User: The target is sulfoxide reductase catalytic subunit YedY: MPKFQISRRRFLTAASLGISSAALSGCDAFDFLQDRDNGVRNVLEGANGLTYRAQRLIAGHASLAQEFSEADIRQPQRPNGVTAPDDDVYKGLLSNQFADWRLEVVGLVERPLSLSREQLMAMPSRTQITRHDCVEGWSCIAKWTGVPMALVLDQAVVKPEARYVVFHCLDTIERSLSGEVKYYGSIDLVDARHPQTILSYGMNGKALPVENGAPLRVRVERQLGYKMPKYVHRIELVDGLNSMGLGKGGYWEDRGYDWYGGI

The starting nanobody, numbered sequentially along its chain, is: QVQLVESGGGLVQAGGSLRLSCAASGSISNIYSMGWYRQAPGKQRELVATIRSLGSTVYADSVKGRFTISRDNAKNTVYLQMNSLKPEDTAVYYCRHDISINYVETSYWGQGTQVTVSS

Folding the sequences together gives this model.
Amino acid sequence: MPKFQISRRRFLTAASLGISSAALSGCDAFDFLQDRDNGVRNVLEGANGLTYRAQRLIAGHASLAQEFSEADIRQPQRPNGVTAPDDDVYKGLLSNQFADWRLEVVGLVERPLSLSREQLMAMPSRTQITRHDCVEGWSCIAKWTGVPMALVLDQAVVKPEARYVVFHCLDTIERSLSGEVKYYGSIDLVDARHPQTILSYGMNGKALPVENGAPLRVRVERQLGYKMPKYVHRIELVDGLNSMGLGKGGYWEDRGYDWYGGI
Amino acid sequence: QVQLVESGGGLVQAGGSLRLSCAASGSISNIYSMGWYRQAPGKQRELVATIRSLGSTVYADSVKGRFTISRDNAKNTVYLQMNSLKPEDTAVYYCRHDISINYVETSYWGQGTQVTVSS
Repeated sequence: MPKFQISRRRFLTAASLGISSAALSGCDAFDFLQDRDNGVRNVLEGANGLTYRAQRLIAGHASLAQEFSEADIRQPQRPNGVTAPDDDVYKGLLSNQFADWRLEVVGLVERPLSLSREQLMAMPSRTQITRHDCVEGWSCIAKWTGVPMALVLDQAVVKPEARYVVFHCLDTIERSLSGEVKYYGSIDLVDARHPQTILSYGMNGKALPVENGAPLRVRVERQLGYKMPKYVHRIELVDGLNSMGLGKGGYWEDRGYDWYGGI
Repeated sequence: QVQLVESGGGLVQAGGSLRLSCAASGSISNIYSMGWYRQAPGKQRELVATIRSLGSTVYADSVKGRFTISRDNAKNTVYLQMNSLKPEDTAVYYCRHDISINYVETSYWGQGTQVTVSS
């Protein structure tokens, strides 16, 4: 039986919009997912878009994801994904404690930025205690310290036509004769400007460890972990995602994950 | 398909100079970083210098003040001017370009050019 990745909220949203009785009453709706190019697949992809718009209406722009207390923090907290980038640029940056690392902010901005770690850490910060993905399939609680992304975007003066933020990362995800492909992802500007969306340089009261994404990672608390890239070095403001990679808005999205992974 | 063409390596006496160049073949835009790495026999490949599209540069401590990196965006070419060369600068020098194609960043390496500094 094919795996049905649509969340319960997305499925119920499709039902409220008049699609649900066809999808539910069929009992075999999941078997149709393998029939690419039929109307059932197109309806399910459209339902994901409707779920996204409905979630934005219901959740609002500023609603906060759950936060925890310091007593909820437990060790150990081993992250999933890449924990030791095997890339010569990254190794060089690490060798002097990221003294030469810069965060570039480019694309649909009036004022492109190149910010050092020192410059970022001098900006107003937010500390939040939230869930993150750990090894063994469990969620862990950690304290994150970083710069609200909205403050960085305000310094860049984002252009009105911008719709998305693309994250460019230092970790090599694929090696081939055609080069070394880097991790990438994206979020919309609603999530990018959310108060809990931070560019994190600190974890559990210390500098962000290499295994957790040093020198900088993104926390997007209303999204799943694949939307929270580690090892960020460039942020790019764009007006569309159709030309990025395979057109689905991120490395994992290009491989079948939903672009909108929020609650 | 991106190919990097390196030139300017060779044999030079200590205290001398060399200029390396590396061009990307074809018509390519969005090269956001260009750089040079080197690998001496029995050692790991190490950074020599990089230059980003906004102009910022990074140099290894061992070459600061002696080497200068520059780029010509119209030619998609990176240069490394190496002055006051020392025998410990002997290595294979690799060009690297970091390119954004369809907002996917990919890194490309040249084949390497030998630099030998005789004492």

Reply: Every structure and outcome here is a computed prediction, with nothing measured in a lab.

User: What does T106Y do in the nanobody's CDR3?

Reply: It brings a predicted loss. T106 rests against the target's G179, E180 and V181, while tyrosine keeps only V181. The ring may be too bulky to lie along this stretch.

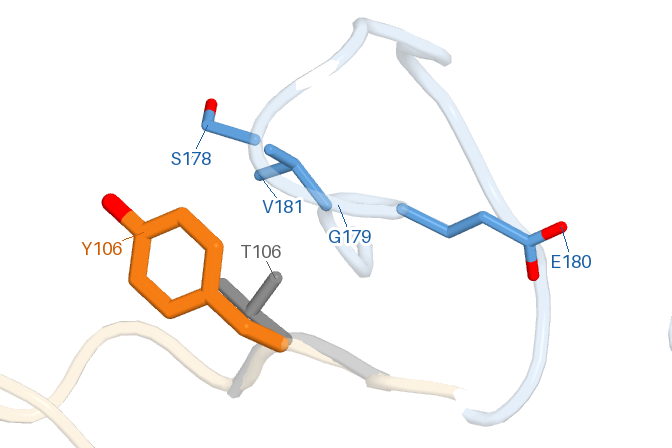
T106Y near target G179, E180 and V181, with the old side chain gray, the new one orange and target residues blue. Each close-up shows one of several predicted models, with close polar atoms joined by dashes; some don't hold up in repeat predictions, and the text doesn't count them.

User: And R52N, in CDR2?

Reply: The predicted loss is large, and the variant has no reliable placement. R52 forms a salt bridge with target E104 and a hydrogen bond to H233. Short, neutral asparagine probably cannot replace either.

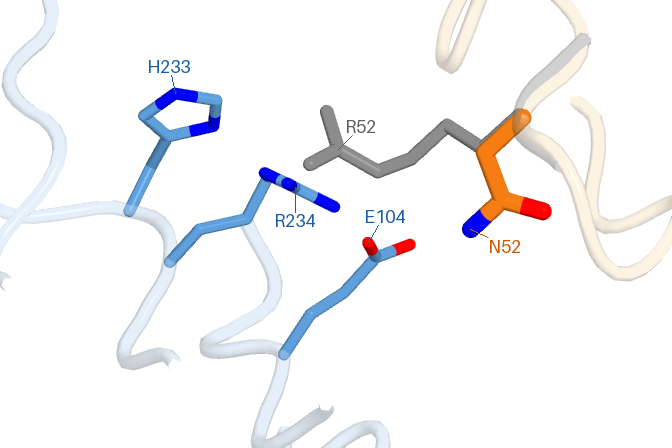
R52N overlaid on the starting pose, near target E104, H233 and R234.

User: What about S53D next door?

Reply: That gives a large predicted loss, with no dependable pose. S53 only grazes target E104, but aspartate would put a negative charge beside that acid, so repulsion is plausible.

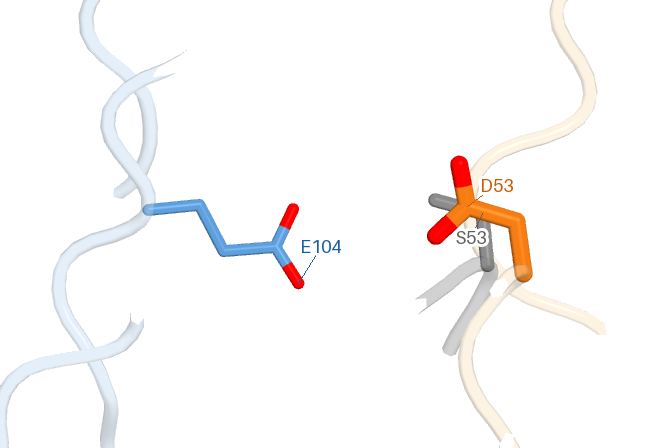
S53D overlaid on the starting pose, beside target E104.

User: How does E105Q fare in CDR3?

Reply: A large loss is predicted, and the binding mode becomes uncertain. E105 hydrogen-bonds to target H168 and H233, pairs backbones with K182 and makes a salt bridge with R234. Glutamine has nearly the same shape, which suggests the charge matters.

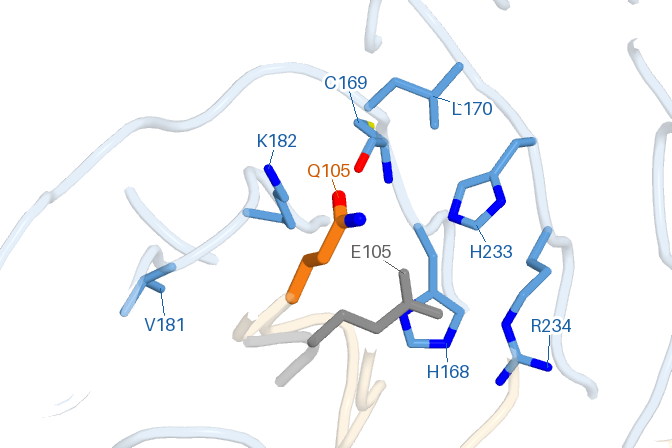
E105Q overlaid on the starting pose, near target H168, K182, H233 and R234.

User: Back in CDR2, what about R52F?

Reply: It is a large predicted loss. Arginine's salt bridge and hydrogen bond give way to faint contact with target V89, E104 and H233. The nanobody's S53 and L54 gain hydrogen bonds to E104, while its Y108 leaves target G179. Bulk apparently cannot stand in for arginine's charge and bonding.

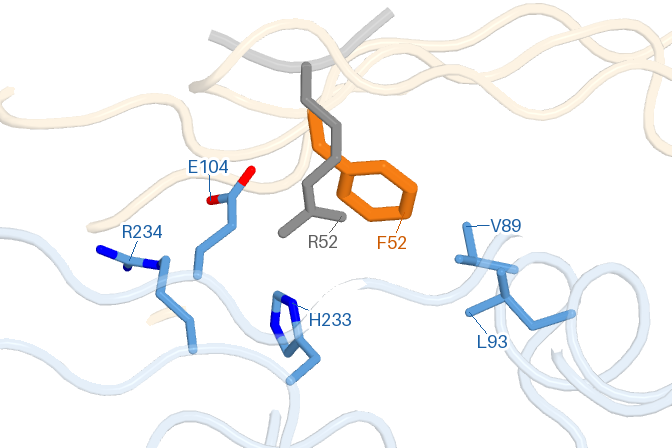
R52F near target V89, E104 and H233.

User: Suppose CDR3 takes R96K and V104W together?

Reply: The pair produces a large predicted loss and no trustworthy pose. R96 has a salt bridge to target D87 and touches V89, while the nanobody's V104 sits against target Y184. Lysine may fall short or tryptophan may crowd the site, but the effects cannot be separated.

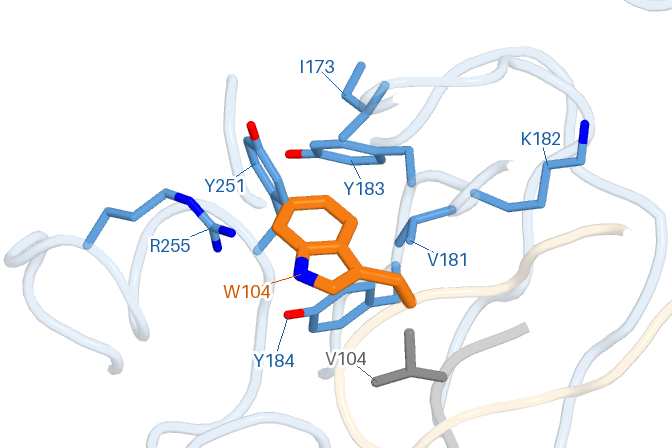
V104W overlaid on the starting pose, near target K182, Y183 and Y184.

User: What about V58Y in CDR2 with E105D in CDR3?

Reply: This is a predicted gain, and the variant becomes the current lead. Y58 keeps valine's contact with target D100 and also reaches G92, hydrogen-bonding to its backbone. D105 drops the bond to target H233 but retains H168, K182 and the R234 salt bridge. Elsewhere, the nanobody's R96 leaves target V89, and its T106 leaves E180 and V181. Longer reach at 58 with charge preserved at 105 could explain the gain, though neither substitution is tested alone.

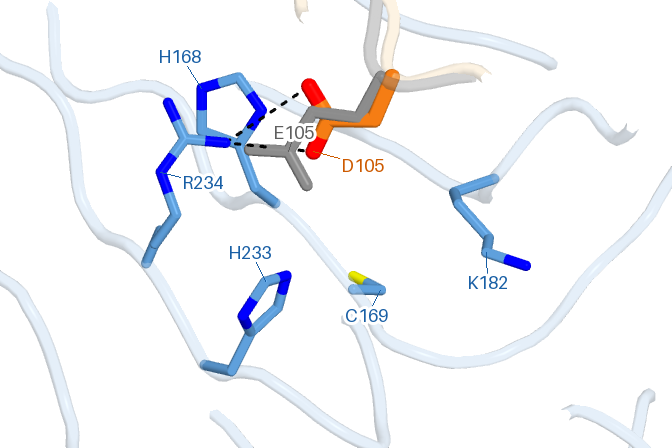
E105D near target H168, K182, H233 and R234.

User: On that lead, what do Y103W and T106D do in CDR3?

Reply: They cause a large predicted loss, leaving the pose unresolved. Y103 lies against target E236, V238 and M244, and T106 against G179. Tryptophan may be oversized, or target E180 may repel the aspartate.

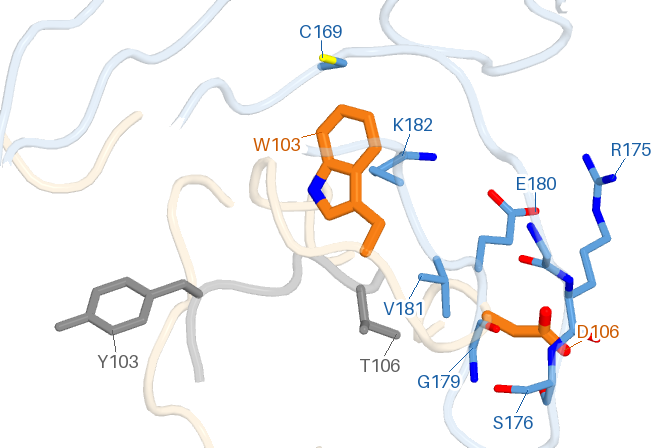
Y103W and T106D overlaid on the lead's pose, with target G179, E180, V181 and K182.

User: And R96H with Y108E, also in CDR3?

Reply: The prediction is a large loss, without a credible placement. Mostly neutral histidine would likely give up R96's salt bridge to target D87. Glutamate replaces a ring resting on target S178 and adds charge near acidic E180. Either could be responsible.

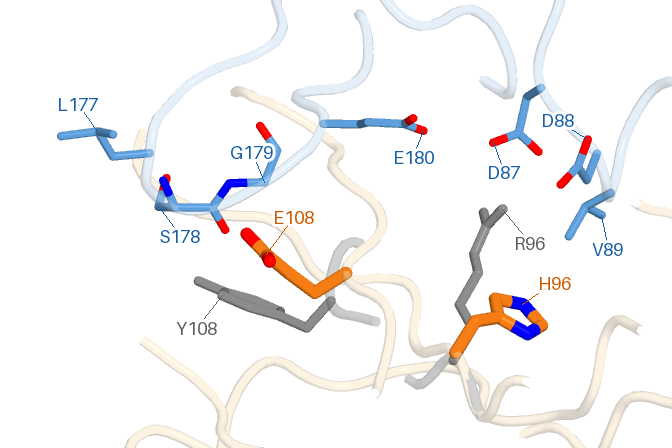
R96H and Y108E overlaid on the lead's pose, near target D87, S178 and E180.

User: What happens with L54I in CDR2?

Reply: A large predicted loss follows. L54 nestles against target E104 and P112, whereas isoleucine just brushes E104. The pose shifts, breaking the nanobody's hydrogen bonds from R52 to target R102 and H233, and from Y58 to G92. Branching closer to the backbone seems to spoil the fit.

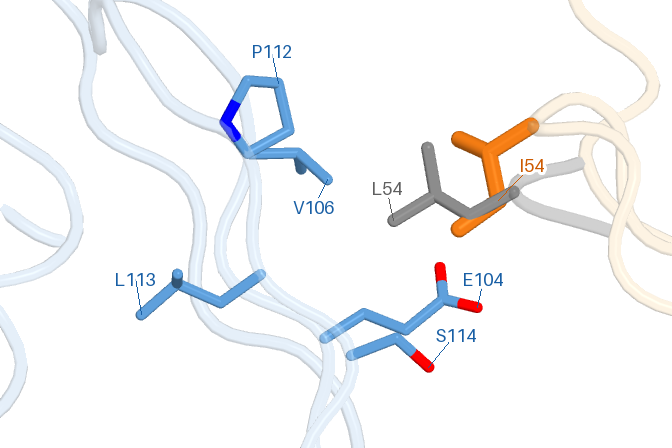
L54I near target E104, V106 and P112.

User: How about Y103F and T106N in CDR3?

Reply: Together they give a large predicted loss and no settled pose. Phenylalanine removes the hydroxyl from the ring lying on target E236, V238 and M244, while asparagine reshapes the side chain touching G179. The lead's contacts do not explain so steep a drop.

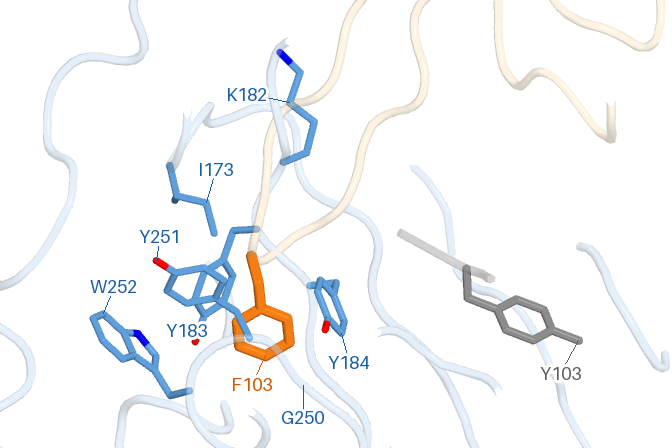
Y103F overlaid on the lead's pose, with target K182, Y184 and Y251.

User: What do D98I and S107Y do in that loop?

Reply: The result is a large predicted loss, with the placement in doubt. D98 lightly touches target V89, and S107 pairs backbones with target E180. These contacts do not show which substitution is responsible.

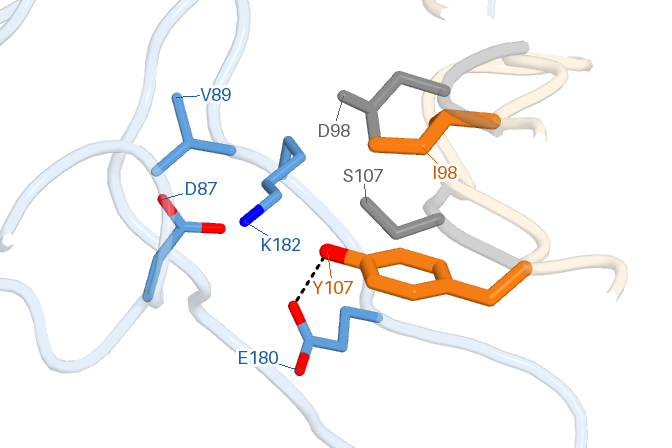
S107Y and D98I with target D87, V89, E180 and K182.

User: And S107Y alone?

Reply: It yields a large predicted gain and becomes the current lead. In place of serine's backbone pairing, Y107 lies against target E180 and hydrogen-bonds to it. The nanobody's L47 now meets target V89, its S53 bonds to E104, and its L54 reaches V106. Lost are its salt bridges from R45 to target D88 and from R96 to D87, plus Y58's bond to G92. The gain may therefore reflect a wider reseating.

The comparison also implicates D98I in the previous loss, at least alongside Y107.

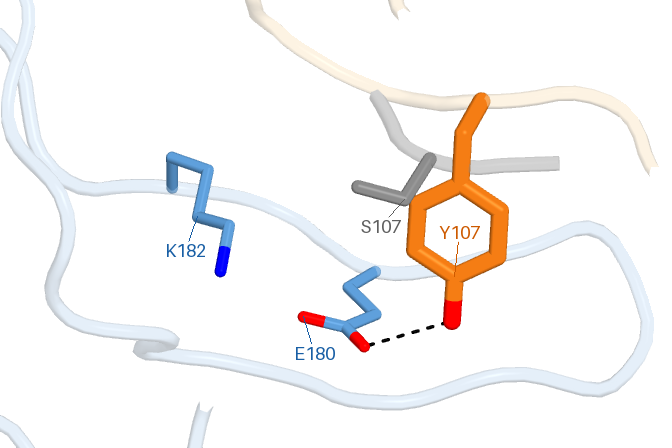
S107Y near target E180 and K182.

User: From there, what about T50N and L54E in CDR2?

Reply: A large loss is predicted, with no convincing pose. T50 has only marginal contact with target V89, but L54 now fits against E104, V106, P112 and S114. Glutamate would bring charge to a partly nonpolar patch beside an acid, a plausible cause, though T50N may contribute.

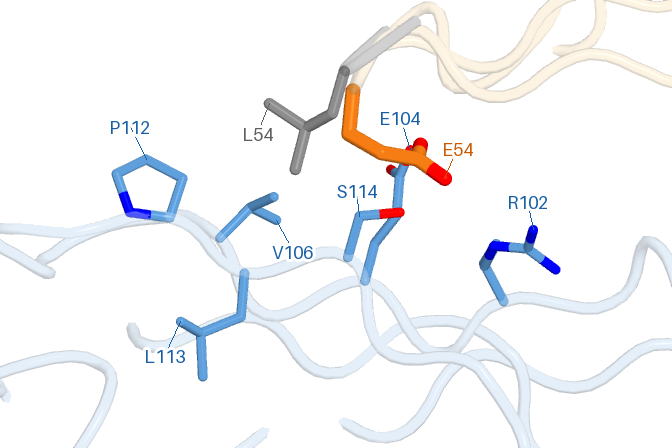
L54E overlaid on the lead's pose, near target E104, V106, P112 and S114.

User: What comes of N102L with Y103R in CDR3?

Reply: That is a large predicted loss, and no pose is well supported. N102 hydrogen-bonds to target N242, touches L246 and pairs backbones with G247. Y103 sits among target V166, Y184, E236, V238, L241 and G247, bonding to G240's backbone. Leucine's side chain cannot hydrogen-bond, and arginine may suit this largely nonpolar pocket poorly.

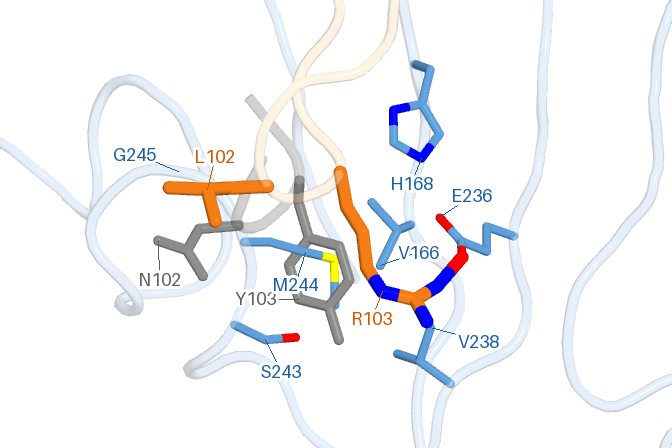
Y103R and N102L with target V166, E236, V238 and M244.

User: And R52D with Y58F in CDR2?

Reply: They bring a large predicted loss and an indeterminate pose. Aspartate would face target E104 with a like charge, replacing arginine's salt bridge and its bonds to R102 and H233. Phenylalanine could plausibly keep Y58's contacts with target G92 and D100. Earlier results at 52 make R52D the likelier cause.

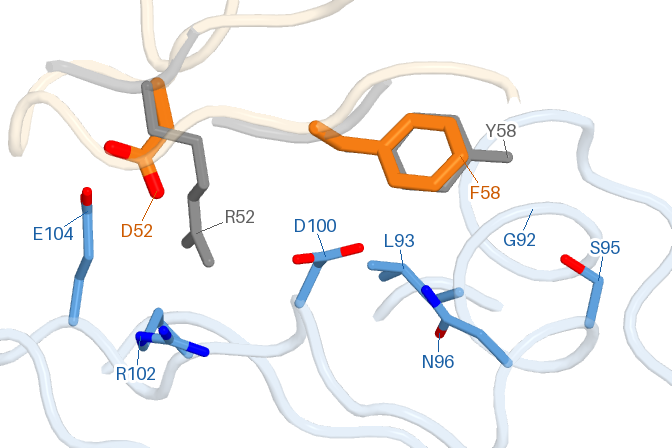
R52D and Y58F overlaid on the lead's pose, near target G92, D100, R102 and E104.

User: Which design is best overall?

Reply: The one carrying V58Y, E105D and S107Y, a large predicted gain over the start with a confidently modelled interface: QVQLVESGGGLVQAGGSLRLSCAASGSISNIYSMGWYRQAPGKQRELVATIRSLGSTYYADSVKGRFTISRDNAKNTVYLQMNSLKPEDTAVYYCRHDISINYVDTYYWGQGTQVTVSS

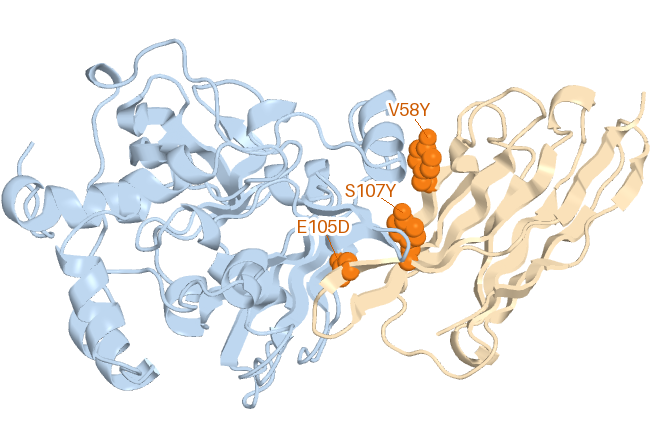
The final complex, with the target pale blue, the nanobody pale orange and side chains that differ from the start as orange spheres.

User: What does this target want from a binder?

Reply: The predictions favor an interface carried by CDR2 and CDR3. In CDR2, they favor arginine at 52 for target E104 and H233, a small neutral residue at 53, leucine at 54 against target V106 and P112, and possibly tyrosine at 58 over G92 and D100.

In CDR3, they favor an acid at 105 facing target H168 and R234, tyrosine at 107 against target E180, and threonine over tyrosine at 106. Keeping the nanobody's N102, Y103 and V104 looks prudent, although those change only in paired variants.

They disfavor acids near target E104, removing the charge at nanobody positions 52 or 105, isoleucine at 54, and D98I alongside Y107.